Side-chain replacements in a minibinder against a Methanobrevibacter leucine-rich repeat protein

The starting design was a 68-residue minibinder whose second and third helices lay against loops of a leucine-rich repeat protein from Methanobrevibacter sp. All structures and all statements about binding here came from computation, not from experiment.

Target sequence, possibly one domain of the protein: MTIDELHIKLDLQYENKINILKDVAIKCNEGYLFIDSSNGHCYLFDKNGNEDDIKKIKSIGEDAFAYCENLESIEIPDSVKSIGIDAFWFCKNLKSIIIPDSVTSIRNFTFLGCTNLKSLTFKRKTIDQVKAMRNYPFGIKDESIIRCI

Starting binder: MSELERRIDNLVRRYIREHRREFGSDAALLKFAQHKAHYVVIEEWDDVFDIAEAMDRVYERIKRELAQ

Backbone model:
């Protein structure tokens, strides 16, 4: 099954549940990672197109979304512990990203070239905790977009 | 064109020529060449934001050329 075939199958079967998955789909070892462009929610589908447990995603790998120009937003799954080198390198249309408190490691140049990024939000951390993380400010030029909730 | 931008442009065009057979699309080839050039110039220049700006100019120019 190709990513395009899977996308069509999911649109037909999950109308209104998986809005606008056409923009970003990534094949990975666990199957297919889809990102709903309307809210940044991630879904995992196995190689047969059946929904699988998103908790299987433990890391965002090195350059996983590098130059992913169609990615506008993403909420990182709360199973993710680390975000690799260049993971969102030159995601030029990425407007917002939410980092769960499970993430303890963000590597070099992760957001370098994200020129339209308006919000980088850390869950359940203080700004002092974020500033103490290694590699802060993670390739972000305008640190005022870095927020905590 | 700054010295940094000229350096990046030269590297990217060289990597495109050298690696053209290894990629099935111009988009994939350009992204590879940009990534490779980045890791050369971060050892030669200090300001990563100047690098990112120059890389963006090179990327958009070459992307336009490859689409013609």
């Amino acid at each position: 099954m190709t990513i395009d075939e899977l996308h069509i199958k999911l649109d037909l079967q999950y109308e209104n549940k998986i809005n606008i998955l056409k923009d970003v789909a990534i094949k990975c070892n666990e199957g297919y990672l889809f990102i709903d462009s309307s809210n940044g929610h991630c879904y995992l589908f196995d190689k047969n197109g059946n929904e699988d447990d998103i908790k299987k995603i433990k890391s965002i790998g090195e350059d996983a979304f590098a130059y992913c120009e169609n990615l506008e937003s993403i909420e990182i799954p709360d199973s993710v512990k680390s975000i690799g080198i260049d993971a969102f390198w030159f995601c030029k249309n990425l407007k917002s990203i939410i980092i769960p408190d499970s993430v303890t490691s963000i590597r070099n140049f992760t957001f370098l070239g994200c020129t339209n990024l308006k919000s980088l939000t850390f869950k359940r951390k203080t700004i002092d905790q974020v500033k103490a993380m290694r590699n802060y400010p993670f390739g972000i030029k305008d640190e005022s977009i870095i927020r905590c909730i | 064109m700054s010295e940094l931008e000229r350096r990046i442009d030269n590297l990217v065009r060289r990597y495109i020529r050298e690696h053209r057979r290894e990629f099935g699309s111009d988009a994939a080839l350009l992204k590879f060449a940009q990534h490779k050039a980045h890791y050369v110039v971060i050892e030669e220049w200090d300001d990563v934001f100047d690098i990112a700006e120059a890389m963006d100019r090179v990327y958009e120019r070459i992307k336009r050329e490859l689409a013609q």

On helix 2, binder Lys31 and Gln34 met target Tyr67, His35 and Tyr39 hydrogen-bonded to target Asp86, His35 and His38 rested on target Trp89, and Ile42 touched target Phe109. On helix 3, Phe49, Ala52 and Met55 covered a largely nonpolar stretch of the target that included Trp89, Phe90, Leu112 and Ile140, while Tyr59 reached target Tyr67 and Glu69. Salt bridges joined binder Glu53 to target Lys141, binder Asp56 and Glu60 to target Lys92, and binder Lys63 to target Glu69. Each variant was compared with its parent, the best design up to that point.

(1) Introducing Asp56→Glu into the binder lowered its predicted affinity for the target. Asp56, on helix 3, had formed a salt bridge with target Lys92. Glutamate kept the charge but added a methylene, so the reach of the side chain may have mattered. The variant could not be placed reliably on the target, and the parent was kept.

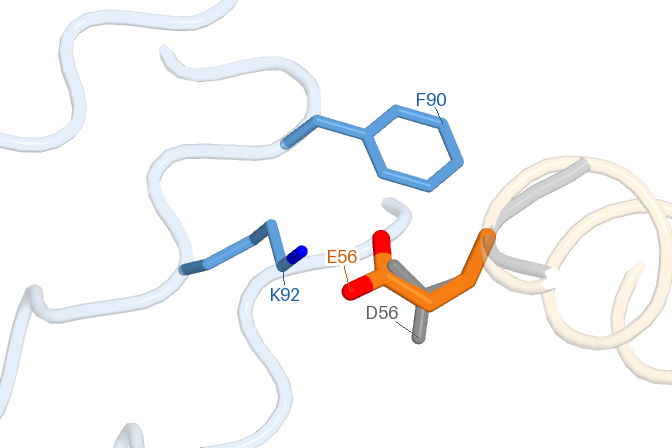
Asp56→Glu, laid onto the parent's pose near target Phe90 and Lys92, with the old side chain gray, the new one orange and target residues blue. These views use one predicted model apiece and draw its polar contacts as dashes; a bond that most other predictions lack is treated as absent in the text.

(2) Relative to the parent, Met55→Asp with Lys63→His made a much poorer predicted binder. On helix 3, Met55 had lain against target Trp89 and Phe90, and Lys63 had paired with target Glu69. No dependable binding geometry emerged. A carboxylate is costly to bury against aromatic rings, and a mostly uncharged histidine is a weak partner for glutamate, so either replacement could have contributed. Neither was retained.

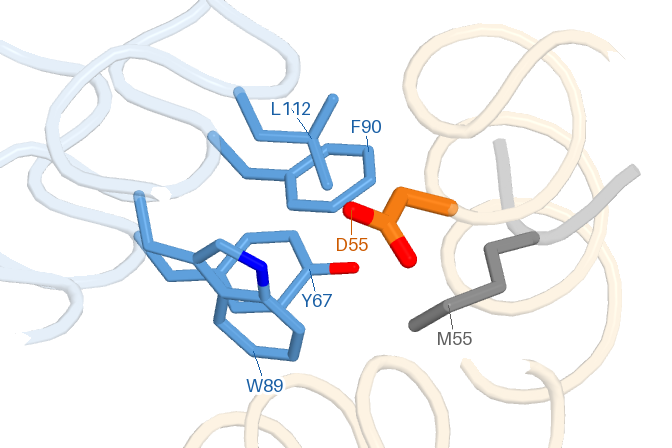
Met55→Asp, laid onto the parent's pose near target Tyr67, Trp89, Phe90 and Leu112.

(3) Modelling suggested that Tyr39→Met with Glu53→His hindered recognition of the target. Methionine lacked the hydroxyl that Tyr39 could offer target Asp86, and histidine lacked the negative charge that had paired Glu53 with target Lys141. The variant's position was uncertain and the two effects could not be separated. The parent stood.

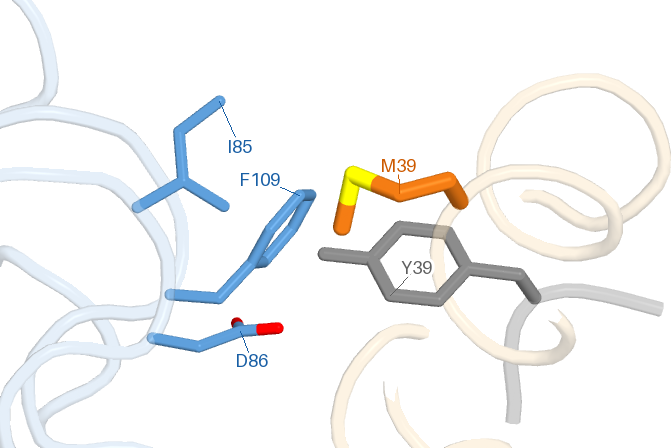
Tyr39→Met with target Ile85, Asp86 and Phe109.

(4) The effect of Gln34→Trp with Glu60→Lys on predicted binding was detrimental. Gln34, on helix 2, had touched and hydrogen-bonded to target Tyr67, while Glu60, on helix 3, had paired with target Lys92. The indole may have been too bulky, or the new lysine may have repelled Lys92, but there was no trustworthy model in which to check. Both were dropped.

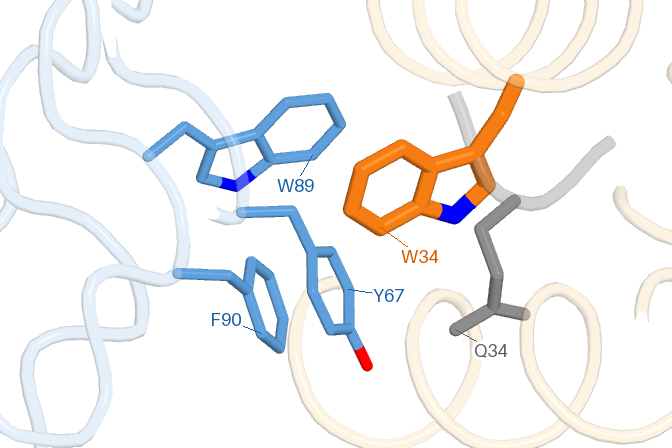
Gln34→Trp with target Tyr67, Trp89 and Phe90.

(5) Introducing Glu60→Arg lowered the binder's predicted affinity. Here the charge was reversed with no accompanying change, putting a cation where the acidic partner of target Lys92 had been. Although the variant's placement was unresolved, the result suggested that a positive charge was unwelcome at this position. Glu60 stayed.

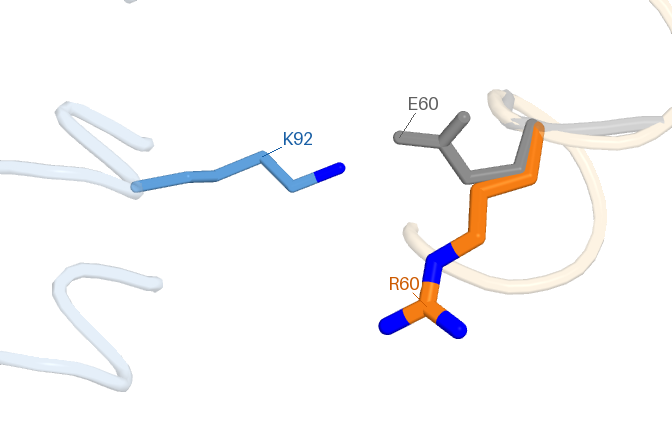
Glu60→Arg, laid onto the parent's pose near target Lys92.

(6) Relative to the parent, Tyr59→Phe with Glu60→Lys gave a poorer predicted binder. Tyr59 had rested against target Tyr67 and Glu69 and hydrogen-bonded to the latter. Phenylalanine kept the ring without the hydroxyl, but the new contacts could not be determined. Charge reversal opposite target Lys92 might alone have explained the loss, leaving the hydroxyl's value unknown. The pair was discarded.

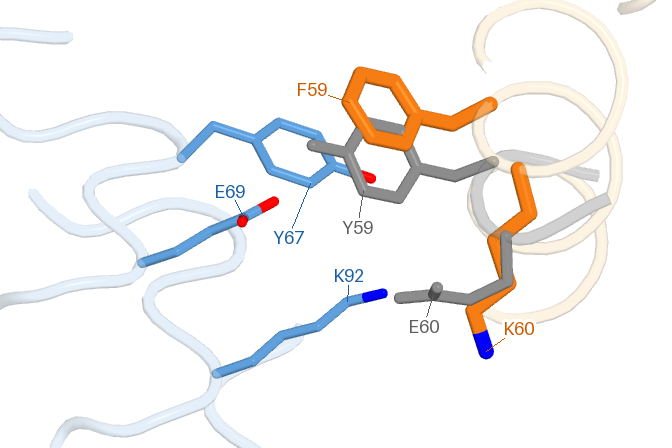
Tyr59→Phe and Glu60→Lys with target Tyr67, Glu69 and Lys92.

(7) Modelling suggested that Phe49→Gln hindered recognition of the target. The ring of Phe49, on helix 3, had lain against target Leu112, Ile140 and Lys141. A smaller, polar amide was probably a poor cover for this largely aliphatic surface, though the variant adopted no well-defined position. Phe49 was kept.

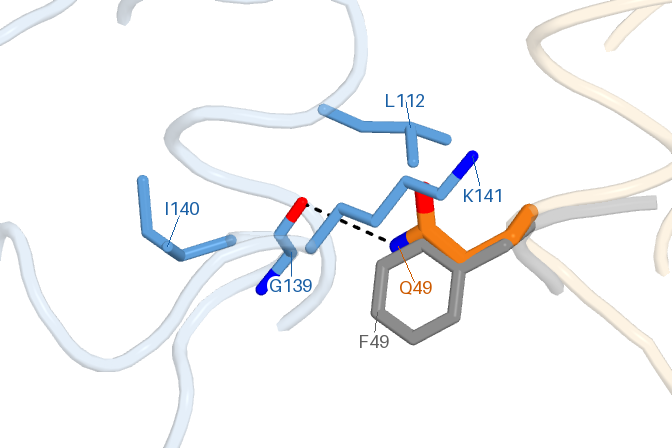
Phe49→Gln with target Leu112, Gly139, Ile140 and Lys141.

(8) The effect of Met55→Leu on predicted binding was favorable. Methionine had touched target Trp89 and Phe90, whereas leucine touched only Phe90, so the contacts did not explain the gain. Leucine preserves nonpolar character, suits a helix and has less flexibility to lose on binding, any of which may have helped. This variant became the parent.

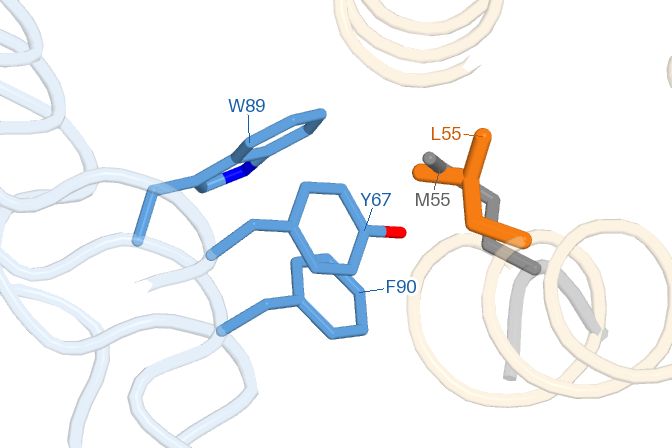
Met55→Leu with target Tyr67, Trp89 and Phe90.

(9) Introducing Gln34→Ala raised the binder's predicted affinity. The hydrogen bond to target Tyr67 disappeared, and alanine only grazed Tyr67 and Trp89. However, binder Leu55 now reached both of those rings, and binder Asp56 met target Phe90. A small side chain here may have let the helices settle closer to the aromatic patch, which would also fit the earlier result with tryptophan. Ala34 was carried forward.

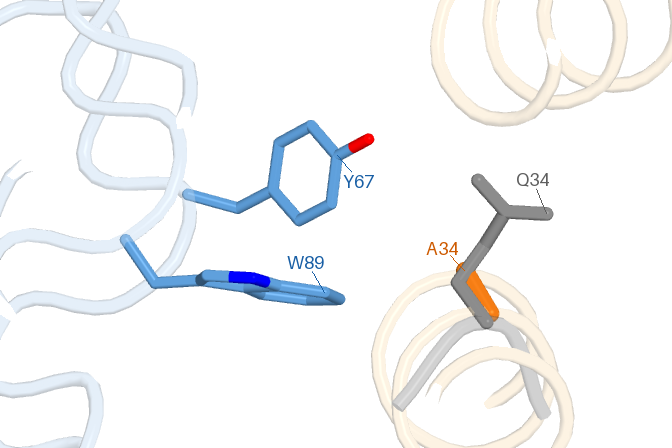
Gln34→Ala with target Tyr67 and Trp89.

(10) Relative to the parent, His38→Phe made a better predicted binder. Histidine, on helix 2, had contacted only target Trp89, while phenylalanine extended from Trp89 to Phe109 and Leu112. Binder Val48 also came against target Phe109 and Leu112, and binder Asp56 lay more snugly against target Lys92. The larger, nonpolar ring apparently filled this hydrophobic site more completely, and it was adopted.

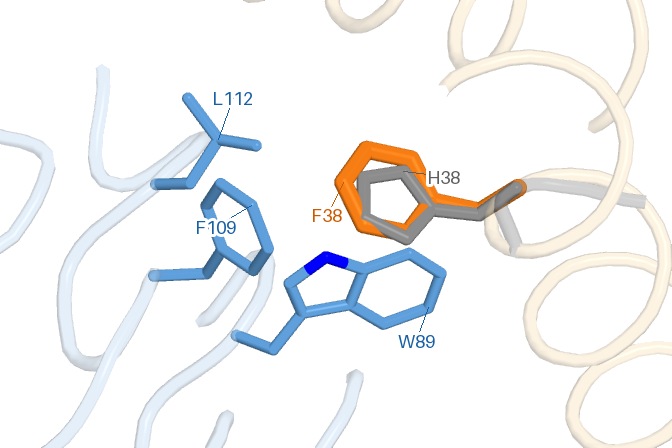
His38→Phe with target Trp89, Phe109 and Leu112.

(11) Modelling suggested that Ala52→Leu severely hindered recognition of the target. Leucine kept alanine's contacts with target Phe90 and Leu112 and also reached Gly113. Elsewhere, binder Val48 lost target Phe109, Leu55 lost target Tyr67, and Asp56 sat less closely against target Lys92. The added bulk probably wedged helix 3 away from the surface, and Ala52 was kept.

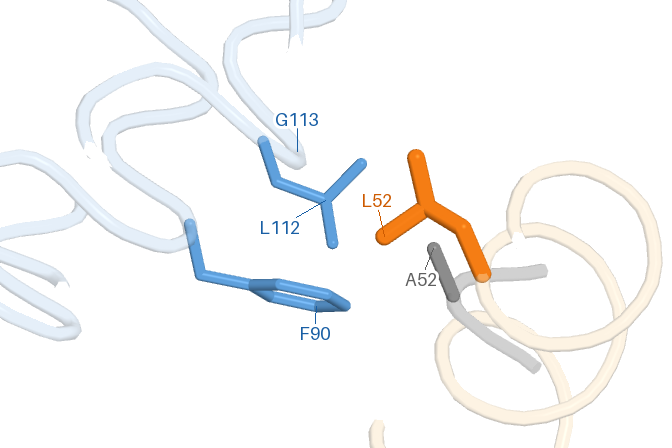
Ala52→Leu with target Phe90, Leu112 and Gly113.

(12) The effect of Phe49→Lys with Tyr59→Leu on predicted binding was strongly detrimental. Lys49 lost target Leu112 and Ile140 and placed its charge beside target Lys141. Leu59 kept target Tyr67 and gained Phe90, but could not hydrogen-bond to Glu69. Binder Leu30 picked up target Tyr67, Leu55 and Asp56 lost contacts, and binder Lys63 approached the like-charged target Lys92. Repulsion and poorer packing were both plausible causes, and neither replacement was retained.

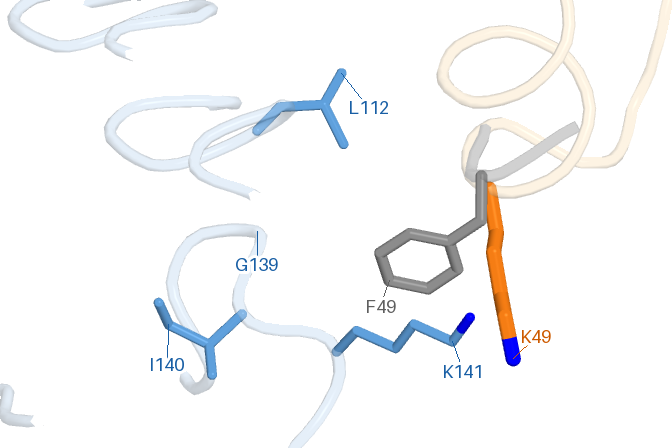
Phe49→Lys with target Leu112, Gly139, Ile140 and Lys141.

(13) Introducing Phe38→Gln sharply lowered the binder's predicted affinity. Glutamine stayed against target Trp89 and hydrogen-bonded to it, but did not reach Phe109 or Leu112. Binder Tyr39 lost its close packing with target Asp86 and Phe109, and Leu55 lost target Tyr67. The new hydrogen bonds, including one from binder His35 to target Asp63, apparently could not make up for the uncovered nonpolar surface. The parent stood.

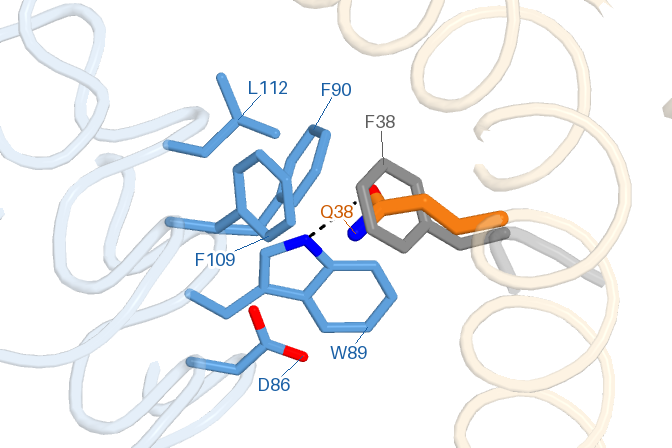
Phe38→Gln with target Asp86, Trp89, Phe90, Phe109 and Leu112.

(14) Relative to the parent, Val48→Glu with Asp56→Val made a much poorer predicted binder. Glu48 still met target Phe109 and Leu112, but brought a charge to these nonpolar neighbors. Val56 kept target Phe90 while giving up aspartate's salt bridge to Lys92 and hydrogen bond to Tyr67. Binder Lys63 again neared target Lys92, and Leu55 lost target Tyr67. Either replacement could have been responsible, and both were dropped.

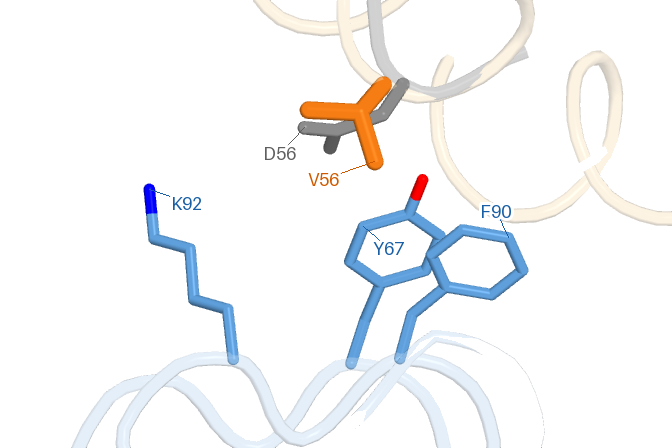
Asp56→Val with target Tyr67, Phe90 and Lys92.

(15) Modelling suggested that Lys31→Leu with His35→Lys enhanced recognition of the target. On helix 2, Leu31 gave up lysine's hydrogen bond to the backbone of target Tyr67 but nestled among Ala66, Tyr67 and Trp89. Lys35 kept histidine's contacts with target Asp63 and Trp89, and replaced the hydrogen bond to Asp86 with salt bridges to Glu62, Asp63 and Asp86. Each side chain seemed suited to its surroundings, one nonpolar and the other acidic, but their contributions were not separated. Both were carried forward.

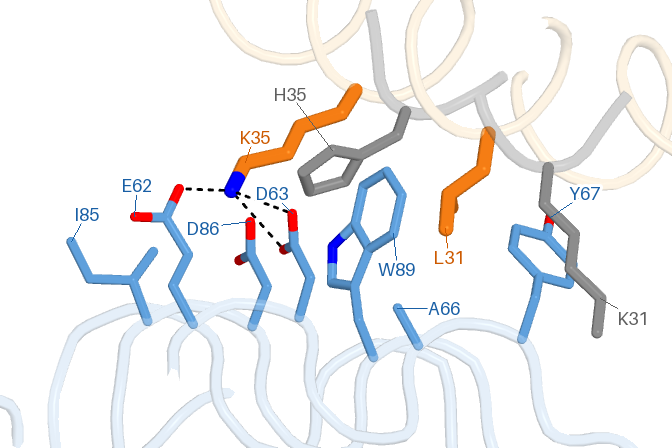
Lys31→Leu and His35→Lys with target Glu62, Asp63, Ala66, Tyr67, Ile85, Asp86 and Trp89.

(16) The effect of Phe38→Leu on predicted binding was strongly detrimental. Leucine touched target Trp89 but fell short of Phe109 and Leu112, and neighboring binder Tyr39 sat less closely against target Asp86. Since leucine is also nonpolar, the result suggested that the site needed the size and shape of the ring as well. Phe38 was kept.

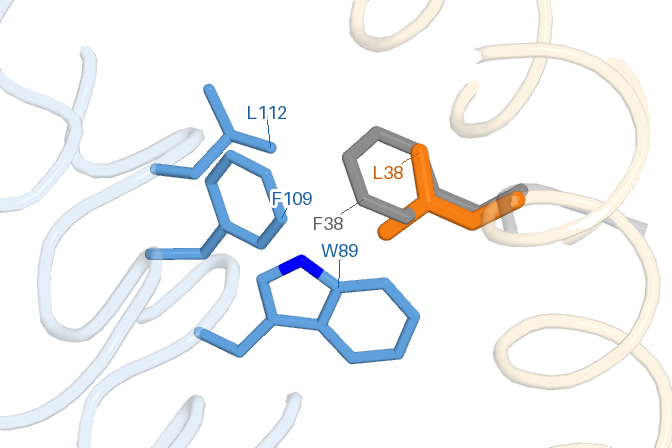
Phe38→Leu with target Trp89, Phe109 and Leu112.

(17) Introducing Phe38→Val greatly lowered the binder's predicted affinity. Valine likewise retained only target Trp89, and binder Tyr39 again loosened against target Asp86. Like histidine, glutamine and leucine, it failed to reach target Phe109 and Leu112, which was probably the shared shortcoming. The parent was unchanged.

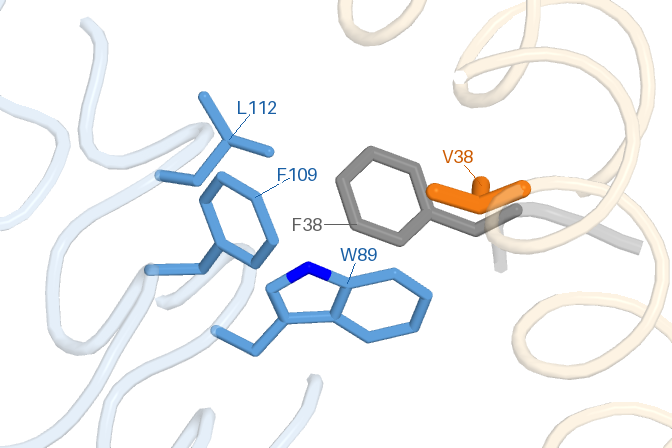
Phe38→Val with target Trp89, Phe109 and Leu112.

(18) Relative to the parent, Phe49→Val gave a poorer predicted binder. Valine still touched target Lys141 but lost Leu112 and Ile140. Together with the glutamine and lysine variants, this suggested that the position needed a side chain both large and nonpolar. Phe49 was retained.

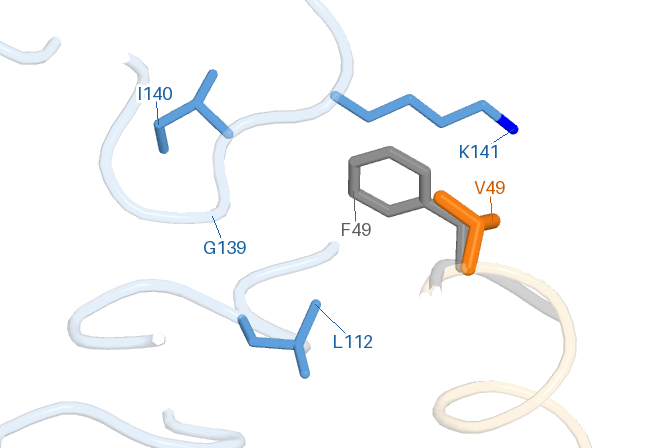
Phe49→Val with target Leu112, Gly139, Ile140 and Lys141.

The best design overall was variant 15, which carried Lys31→Leu, Gln34→Ala, His35→Lys, His38→Phe and Met55→Leu. It was predicted to bind far better than the starting design, and its interface was modelled with confidence.

Final binder: MSELERRIDNLVRRYIREHRREFGSDAALLLFAAKKAFYVVIEEWDDVFDIAEALDRVYERIKRELAQ

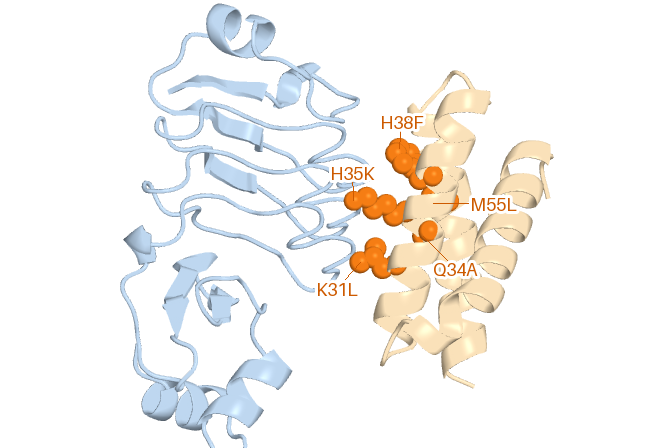
The final complex, with the target pale blue, the binder pale orange and the side chains that differ from the start shown as orange spheres.

Overall, the predictions favored close nonpolar coverage of the target's loops, flanked by complementary charges. Binder positions 38 and 49 were best served by phenylalanine, the first spanning target Trp89, Phe109 and Leu112, and the second covering Leu112, Ile140 and Lys141. Leucines at 31 and 55 lay against target Tyr67 and Trp89, supported by binder Tyr39, Ile42 and Val48 around target Phe109 and by Tyr59 on target Tyr67. Alanine was preferred at 34 and 52, probably because it allowed a close approach.

Among charged residues, the favored design placed Lys35 at the target's acidic cluster of Glu62, Asp63 and Asp86, Asp56 and Glu60 at target Lys92, and Lys63 at target Glu69, although Glu60 also lay near the like-charged Glu69. The predictions argued against smaller or polar side chains at 38 and 49, bulk at 52, a longer acid at 56 and a positive charge at 60. Charges at 48 and 55 also looked unfavorable, but these, like Leu31 and Lys35, were examined only alongside another replacement.